A minibinder against an IstB domain ATP-binding protein

The starting design was a 74-residue minibinder that set three helices against an IstB domain ATP-binding protein from Actinomycetes.

Target sequence, possibly one domain of the protein: MTTPIHTALGDWPTRAASNTTPTTNGPTLAELQADADRREMDAIRARQAANRAIVYTRRRPTRYANATYNQLTPAQNPDGKITRWWDHGPRALVLAGPARTGKTTAAYAIANDVHNRDTWVTVWTAADLSAALKPDSTEPFAYDYATTCPLLVLDDLGRERVTDWWLEQLQRIVDARCAHQRRLIVTTNSGPNADAAYDELATRYGHPVVERLIDDGGVLVLDGPAVRRVVNQW

Starting binder sequence: NLKIGHRLYKEVAKEYGVDAAIDFLADAAQLLNSGEFDLSDAADRKRFREELEQLARDTKRVYAEDGRDDELTP

A model of the two together, with the target as the first chain:
């Protein structure tokens, strides 16, 4: 007779086992209004979840739509740190190393996983974010997303043109994220080790910016074989 | 100009936190990108503002209820 937790023992203990139910067979006006309110709120939640997915997938390169941890070789996921980063790692993660070592695949594997947990993820290359932050951009909320989303992926940092204006915007973004413990993934070709990556980024962006990008233990240098495999013997 | 959108974002963030505000921004961005409004037209600017205000109320309503749902979650 008991529902597990919340099945109807309706407006009463209709005598649950009663041969006749003494109430009307239809819902009351109050019940109809409560159901309508619940459906309206569920519709709002569904719209916001759909918009979250649209914003994320619009920015995600199509080639990384299916990026997962299983695609990473051991060199591209050292000690499982890519897989464990969101739940157990430092606030910020810098993936450093030469091109084609799996940095971007690893970043999007994390981003896809976090997105699939109903969490806001914002992804940009550094060059595209710089362009999106200009006053005449068609991206009116890029700054707000970059400063406040739970996870920002800033891909290919170090390859864009660095102007005084971009440095100012980047510093504002990383300061805000650091001050509020908001997560960040950066990919960079800097290397070949964590100290060199720090020094190269500090030369390019200044120590105050880099101190907001790099947490203790938060630099992974990916030095594995190229991600692309030749499978077409043309 | 999107000044009203940013004002509502700040109001939602102050009252319900930044997670609520970013959900509102996504709603606002989709409304803006819908193509339903000619923002050079005064009547459409008024309709757009009214829709933004409704989106902000929707967000506040959901986040007030989510607080109660969090209390019921283990």
């Amino acid at each position: 007779m008991t529902t597990p937790i919340h099945t109807a023992l309706g407006d009463w203990p209709t005598r649950a086992a009663s041969n006749t139910t003494p109430t009307t067979n239809g819902p009351t006006l109050a019940e109809l209004q409560a159901d309508a309110d619940r459906r309206e709120m569920d519709a709002i939640r569904a719209r916001q979840a759909a918009n979250r997915a649209i914003v994320y997938t619009r920015r995600r390169p199509t080639r990384y739509a299916n990026a997962t941890y299983n695609q990473l070789t051991p060199a591209q996921n050292p000690d499982g740190k890519i897989t464990r980063w969101w739940d157990h790692g430092p606030r910020a993660l810098v993936l450093a190393g030469p091109a084609r070592t799996g940095k971007t695949t690893a970043a999007y594997a994390i981003a896809n996983d976090v997105h699939n947990r109903d969490t806001w993820v914002t992804v940009w290359t550094a060059a595209d974010l710089s362009a999106a932050l200009k006053p005449d951009s068609t991206e009116p909320f890029a700054y707000d997303y970059a400063t406040t989303c739970p996870l920002l992926v800033l891909d290919d940092l170090g390859r864009e043109r660095v102007t005084d204006w971009w440095l100012e915007q980047l510093q504002r973004i990383v300061d805000a994220r650091c001050a509020h413990q908001r997560r960040l993934i950066v990919t960079t070709n800097s290397g070949p080790n964590a100290d060199a990556a720090y020094d190269e980024l500090a030369t390019r962006y200044g120590h105050p910016v880099v101190e907001r990008l790099i947490d203790d233990g938060g630099v992974l240098v990916l030095d594995g074989p190229a991600v692309r495999r030749v499978v077409n013997q043309w | 100009n999107l000044k009203i959108g940013h004002r509502l974002y700040k109001e939602v963030a102050k009252e319900y936190g930044v997670d609520a505000a970013i959900d509102f921004l996504a709603d606002a961005a989709q409304l803006l990108n819908s193509g339903e409004f000619d923002l050079s037209d005064a009547a459409d600017r008024k309709r757009f503002r009214e829709e933004l205000e409704q989106l902000a109320r929707d967000t506040k309503r959901v986040y007030a209820e989510d607080g109660r749902d969090d209390e019921l979650t283990p």

The binder's first helix lay against target P140, F141, D144 and T148. Its second helix covered the target aromatics W120, F141 and Y145 and reached polar R47, Q48, N51 and R52. Its third ran along the target helix from D37 to Q48, mixing salt bridges with nonpolar contacts. All structures and binding effects described here were inferred by computation rather than observed.

1. Change: Y9F/A29E, where binder Y9 had rested against target D144 and T148, and A29 against target F141. Predicted effect on the binder's hold: tighter, making this the incumbent. F9 kept the same neighbours, while E29 stayed beside F141 and added a salt bridge to target R58 and a hydrogen bond to Y145. Those bonds plausibly outweighed repulsion from nearby target E139, though the mutations were not tested separately.

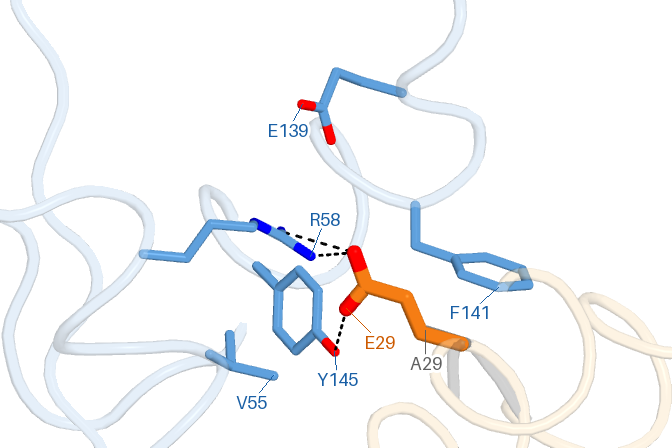
A29E beside target R58, E139, F141 and Y145, with the old side chain gray, the new one orange and target residues blue. Each close-up shows one of several predicted models, with close polar atoms joined by dashes; the text counts only contacts that most of the models share.

2. I22P/N33R replaced an isoleucine lying against target W120, Y145, T148 and C149, and an asparagine that grazed R58. As I read the prediction, this was a gain for binding, and both mutations were carried forward. P22 retained W120 and C149, while R33 paired with target E139 and hydrogen-bonded to the T138 backbone. The first helix also shifted its contacts from T148 toward T138, P140 and F141. Either the new polar bonds or this reseating could have helped.

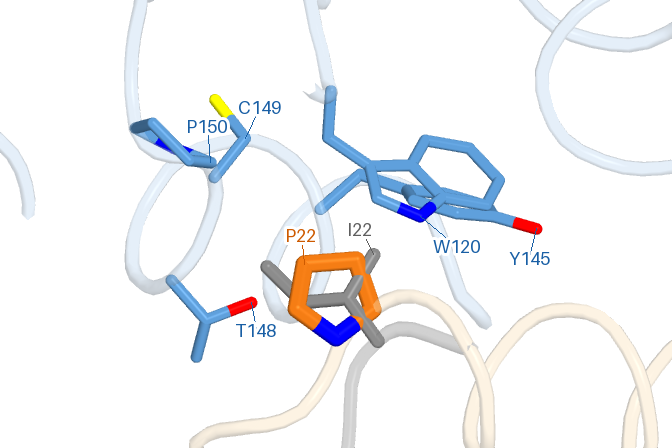
I22P with target W120, Y145, T148 and C149.

3. D27R/P74L altered an aspartate bonded to target R47, Q48 and N51, and the terminal proline beside target H180. Following these mutations, the complex showed about the same predicted binding, and the incumbent stayed. L74 still met H180, but R27 lost the aspartate's bonds and brought a positive charge near R47. The contacts did not explain why this cost so little.

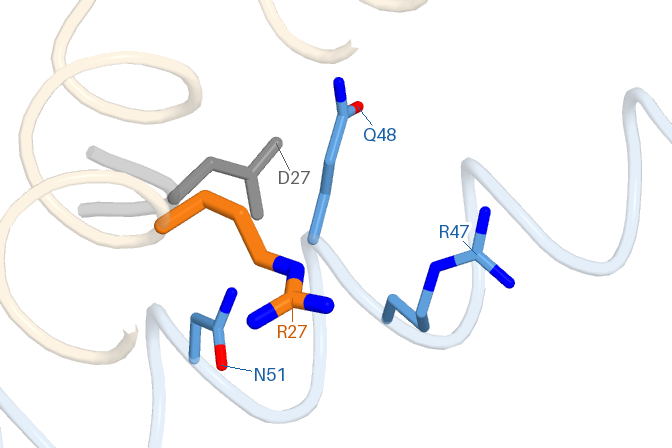
D27R with target R47, Q48 and N51.

4. F24L/D66Y changed a phenylalanine that brushed target Q48 and an aspartate paired with target R45. Benchmarked against the incumbent, the variant ranked lower for predicted binding and was dropped. L24 made no lasting target contact, and Y66 lay against R45 with a hydrogen bond replacing the salt bridge. The lost charge pair may have mattered, or F24 may have supported the binder's own fold.

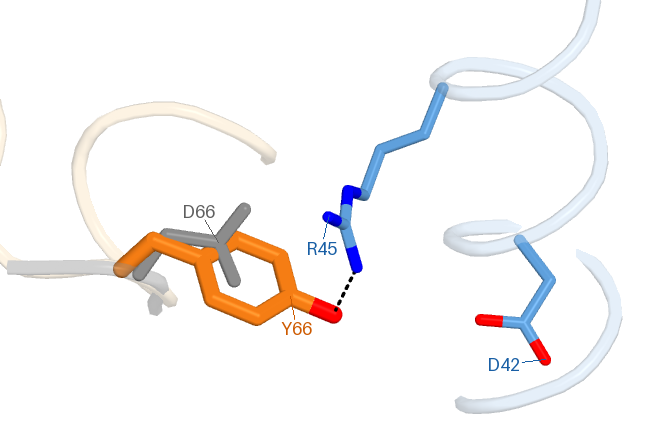
D66Y with target D42 and R45.

5. F9M/L32V changed two residues that both leaned on target F141. The pair was expected to leave binding much as it was, and was not kept. M9 still reached the ring, whereas the shorter V32 scarcely did, and binder L25 lost touch with it. Binder K3 gained a hydrogen bond to the target P135 backbone. The surroundings of F141 apparently tolerated some exchange among nonpolar side chains.

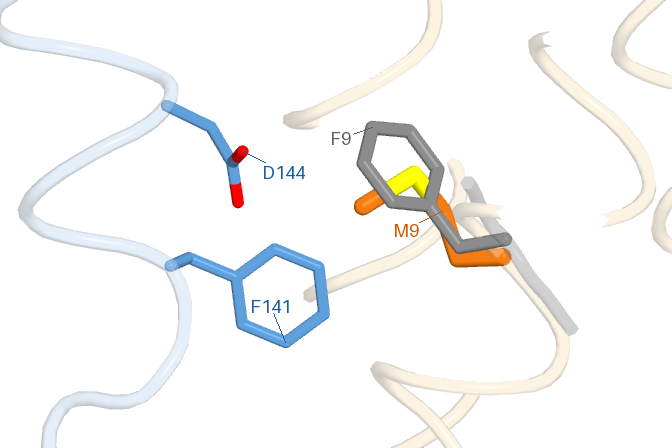
F9M with target F141 and D144.

6. L25V/E65P replaced a leucine touching target F141, D144 and Y145, and a glutamate that met M41 and paired with R45. Comment on this step: it seemed not to matter for predicted binding, so the incumbent stood. V25 preserved the leucine's contacts. P65 had no stable partner, and binder D66 also lost its bridge to R45, suggesting that these salt bridges were dispensable and did not alone explain step 4.

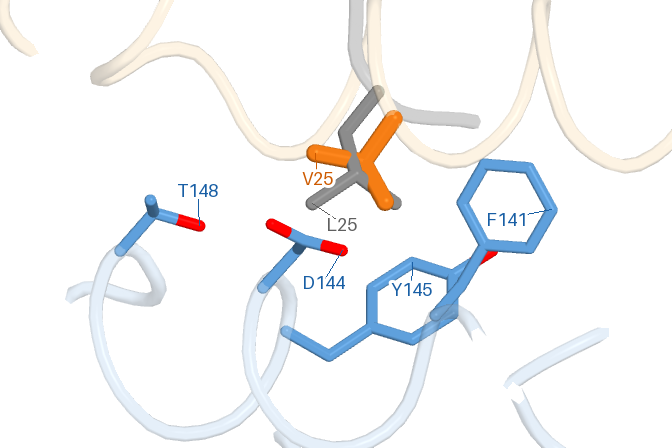
L25V with target F141, D144, Y145 and T148.

7. Change: D27N/L32N, affecting the aspartate bonded to target R47, Q48 and N51 and the leucine against F141. Predicted effect on the binder's hold: much looser, and the variant was discarded. N27 kept only the N51 bond, N32 left F141, and the first helix lost contacts at target T138 and P140. Since arginine at 27 and valine at 32 had been tolerated, a polar residue at 32 was the likelier cause, although neither mutation was isolated.

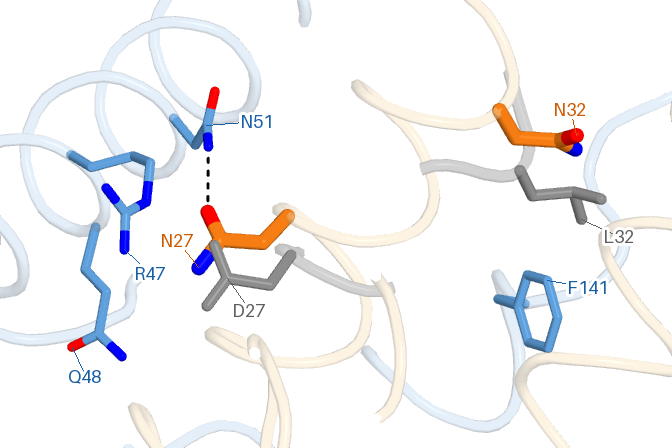
D27N/L32N with target R47, Q48, N51 and F141.

8. P22I/R33D restored isoleucine where proline met target W120 and C149, and reversed the charge of the arginine bonded to target T138 and E139. To my eye, the computed result was a loss for binding, so P22 and R33 remained. I22 recovered its broader contacts and D33 paired with target R58, but the first helix returned toward its original contacts. The seating from step 2 therefore seemed preferable, whichever residue produced it.

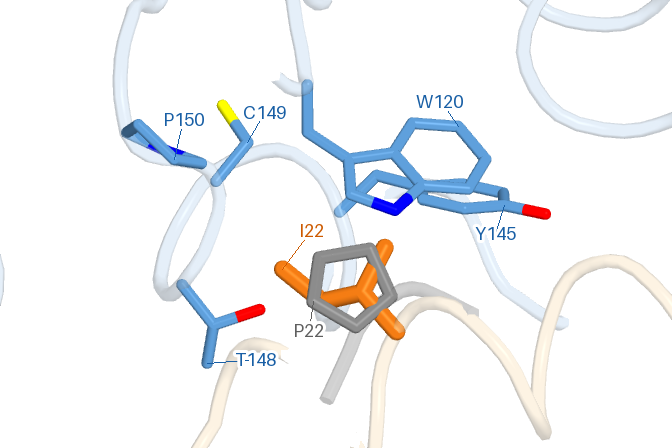
P22I with target W120, Y145, T148 and C149.

9. E29G/L55H removed the glutamate that touched target F141 and hydrogen-bonded to Y145, and replaced a leucine at the edge of R47. Following this step, modelled binding was essentially unchanged, and neither mutation was adopted. G29 hardly reached F141, and binder R33 lost its bonds. However, H55 hydrogen-bonded to R47 and the binder's A26 backbone to Y145, which may have compensated.

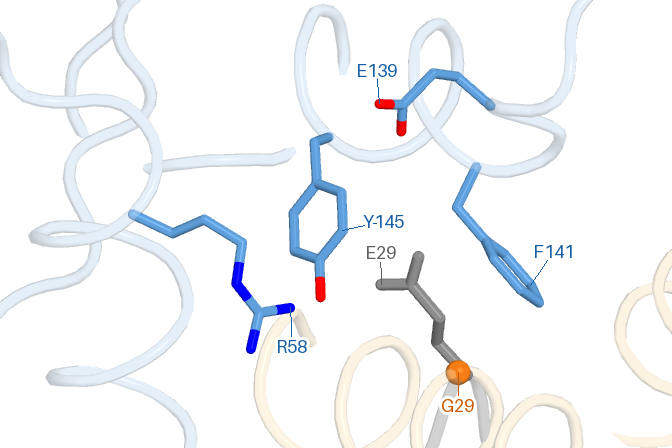
E29G with target R58, E139, F141 and Y145.

10. L25V/A26G trimmed the leucine against target F141, D144 and Y145 and the alanine against W120. Set beside the incumbent, the variant ranked higher for predicted binding and replaced it. V25 held the same partners, while G26 only skimmed target N51, W120 and Y145. Binder F9 gained contact with D144, and Q30 with N51. Because L25V had brought no gain in step 6, glycine probably helped, perhaps letting the helix settle closer, though it may have needed valine alongside.

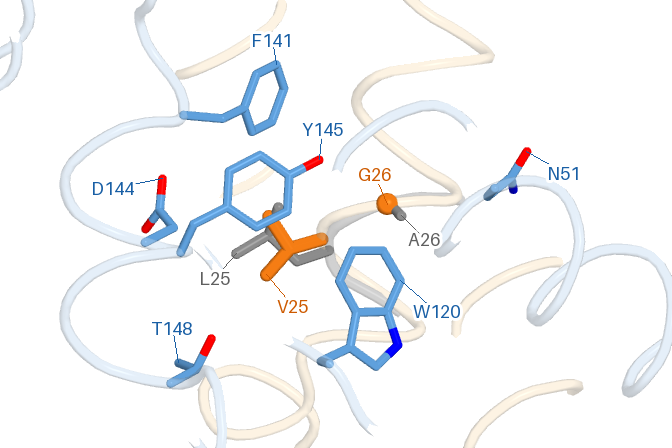
L25V/A26G with target N51, W120, F141, D144 and Y145.

11. D23E/R61V lengthened an aspartate that touched target Q48 and hydrogen-bonded to W120, and removed an arginine that paired with E40 and lay along M41. These mutations were expected to leave binding about as it was, and the incumbent was retained. E23 stayed against Q48 and W120 without the hydrogen bond, and V61 kept only M41. Neither lost polar interaction appeared essential.

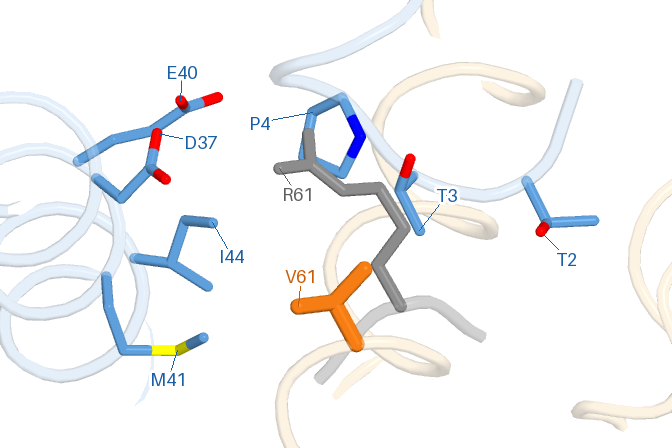
R61V with target D37, E40, M41 and I44.

12. V25K/R61V put lysine in place of the valine against target F141, D144 and Y145, and again removed the arginine beside E40 and M41. Comment on this pair: it seemed to hurt predicted binding, and was set aside. K25 hydrogen-bonded to target T148 but gave up F141, and binder P22 lost T148 and C149. V61 again kept M41 and had been tolerated in step 11, so the long, charged lysine probably fitted poorly in a site suited to leucine or valine.

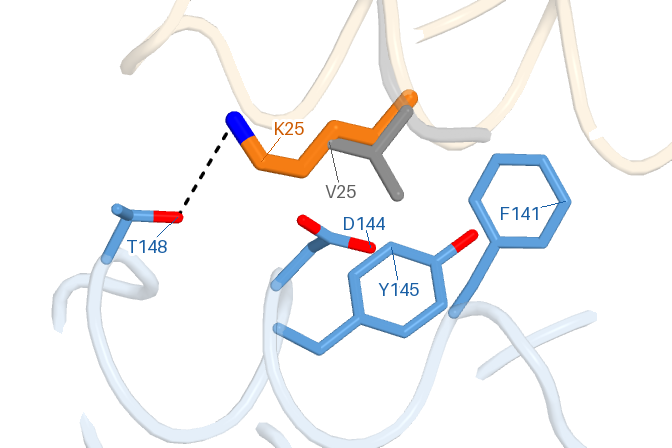
V25K with target F141, D144, Y145 and T148.

13. Change: F9Y/D58A, where phenylalanine had touched target F141 and D144, and aspartate had met I44 and paired with R47 near E40. Predicted effect on the binder's hold: neither tighter nor looser, leaving the incumbent in place. Y9 kept both neighbours, hinting that step 1 had owed more to A29E. A58 kept I44, and losing the attraction to R47 may have been balanced by relief from E40's like charge.

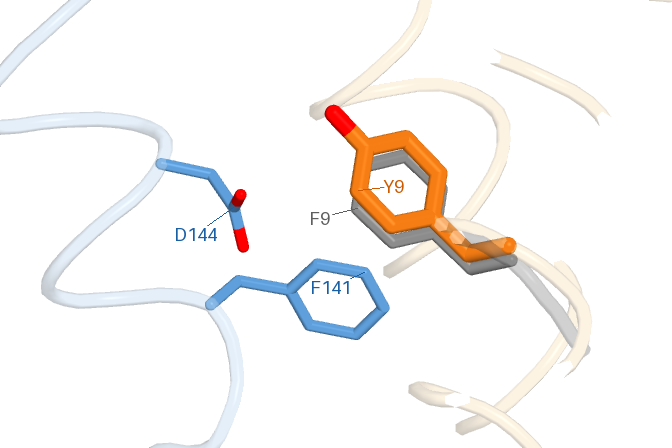
F9Y with target F141 and D144.

14. A20T/Q30H changed a loop alanine on the fringe of target T148 and R182, and a glutamine resting on N51. In my reading, the prediction was a non-event for binding, and neither mutation went forward. T20 remained just as marginal, and H30 made only glancing contact with N51. Both positions seemed to contribute little with these side chains.

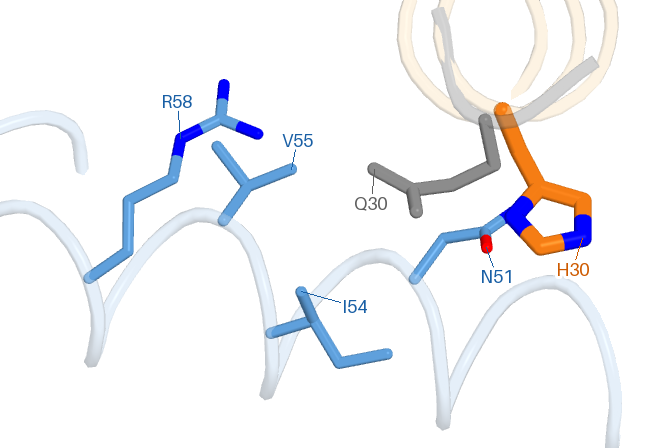
Q30H with target N51, I54, V55 and R58.

15. P22Y/E29I replaced the proline against target W120, T148 and C149, and the glutamate bonded to R58 and Y145. Following these mutations, the complex showed severely impaired predicted binding, and they were rejected. Y22 added target P150 and hydrogen bonds to the T148 and C149 backbones, while I29 touched F141 and Y145 without polar bonds. The first helix lost contacts, including binder K10's salt bridge to target D144. A bulky ring may have unseated the binder, with the loss of glutamate possibly adding to the cost.

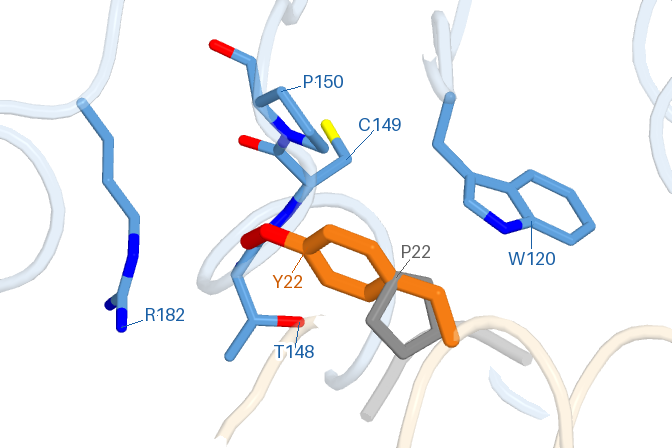
P22Y with target W120, T148, C149 and P150.

16. G26D/E29G added a side chain where glycine had skimmed target N51, W120 and Y145, and removed the glutamate bonded to R58 and Y145. Compared with the incumbent, the variant ranked lower for computed binding and was not retained. D26 met both aromatics and hydrogen-bonded to Y145, but G29 only grazed F141, and binder D27 and Q30 lost their interactions with N51. As E29G had been tolerated in step 9, crowding or charge burial at 26 seemed likelier, though the background differed.

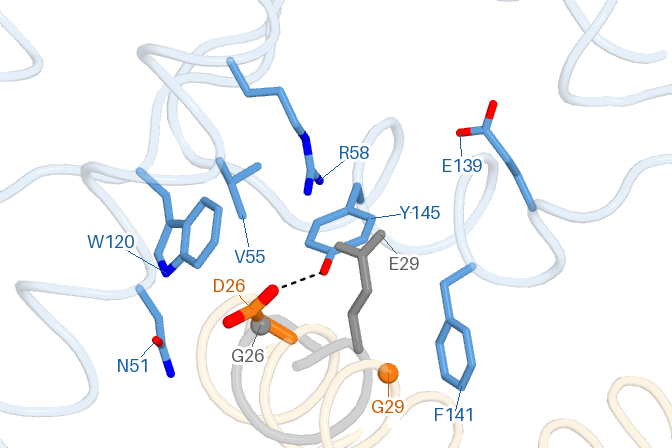
G26D/E29G with target N51, R58, W120, F141 and Y145.

17. A28M/E29M enlarged an alanine against target F141 and replaced the neighbouring glutamate, which touched that ring and bonded to R58 and Y145. The pair was expected to weaken binding greatly, and the incumbent stayed. Both methionines met F141, but the glutamate's bonds vanished, as did binder D23's hydrogen bond to target W120. Excess bulk around F141 and the lost polar bonds were both plausible causes.

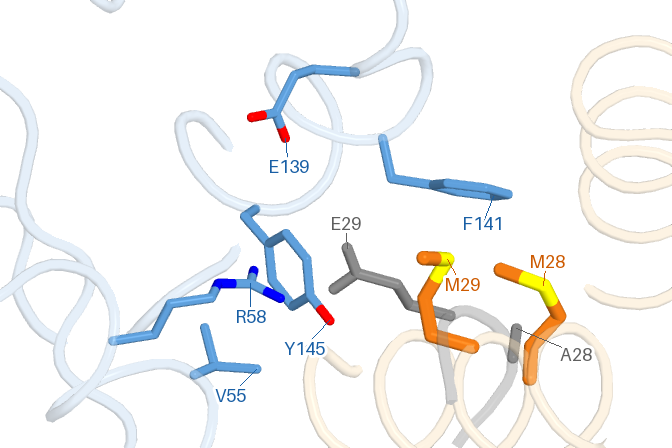
A28M/E29M with target R58, E139, F141 and Y145.

The best design came from step 10 and carried Y9F/I22P/L25V/A26G/A29E/N33R. It ranked far above the start for predicted binding, and its interface was modelled with confidence.

Final binder sequence: NLKIGHRLFKEVAKEYGVDAAPDFVGDAEQLLRSGEFDLSDAADRKRFREELEQLARDTKRVYAEDGRDDELTP

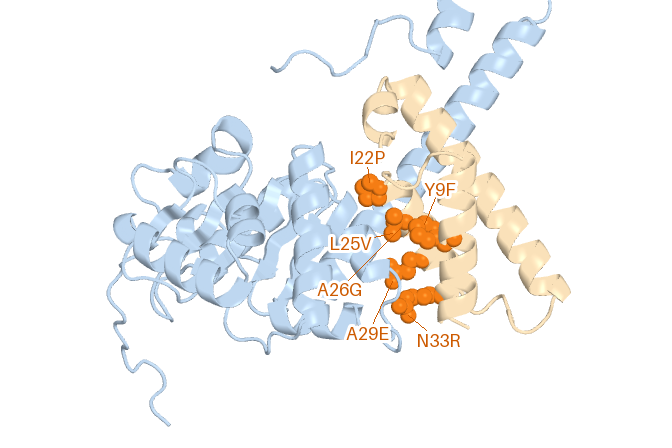
The whole final complex, with the target pale blue, the binder pale orange and side chains that differ from the start as orange spheres.

The predictions favored a second helix with compact residues facing target W120, F141 and Y145: proline at binder position 22, a modest aliphatic side chain at 25, glycine at 26 and alanine at 28. Binder positions 9 and 32 completed the cover of F141, with phenylalanine, tyrosine or methionine accepted at 9 and leucine or valine at 32. At the rim, the favored design used glutamate at 29 to reach target R58 and Y145, arginine at 33 to reach the T138 backbone, and H6 and K10 to engage D144. Individual polar bonds from binder positions 23, 27, 58, 61 and 65 appeared more negotiable.

The predictions disfavored variants with tyrosine at 22, charge at 25 or 26, a large side chain at 28, bulky nonpolar residues at 29 or asparagine at 32, as well as P22I/R33D and F24L/D66Y. All mutations came in pairs, so these single-position preferences remained inferences. Several disfavored variants had gained local contacts while losing others elsewhere, suggesting that the seating of the helices mattered more than any added bond.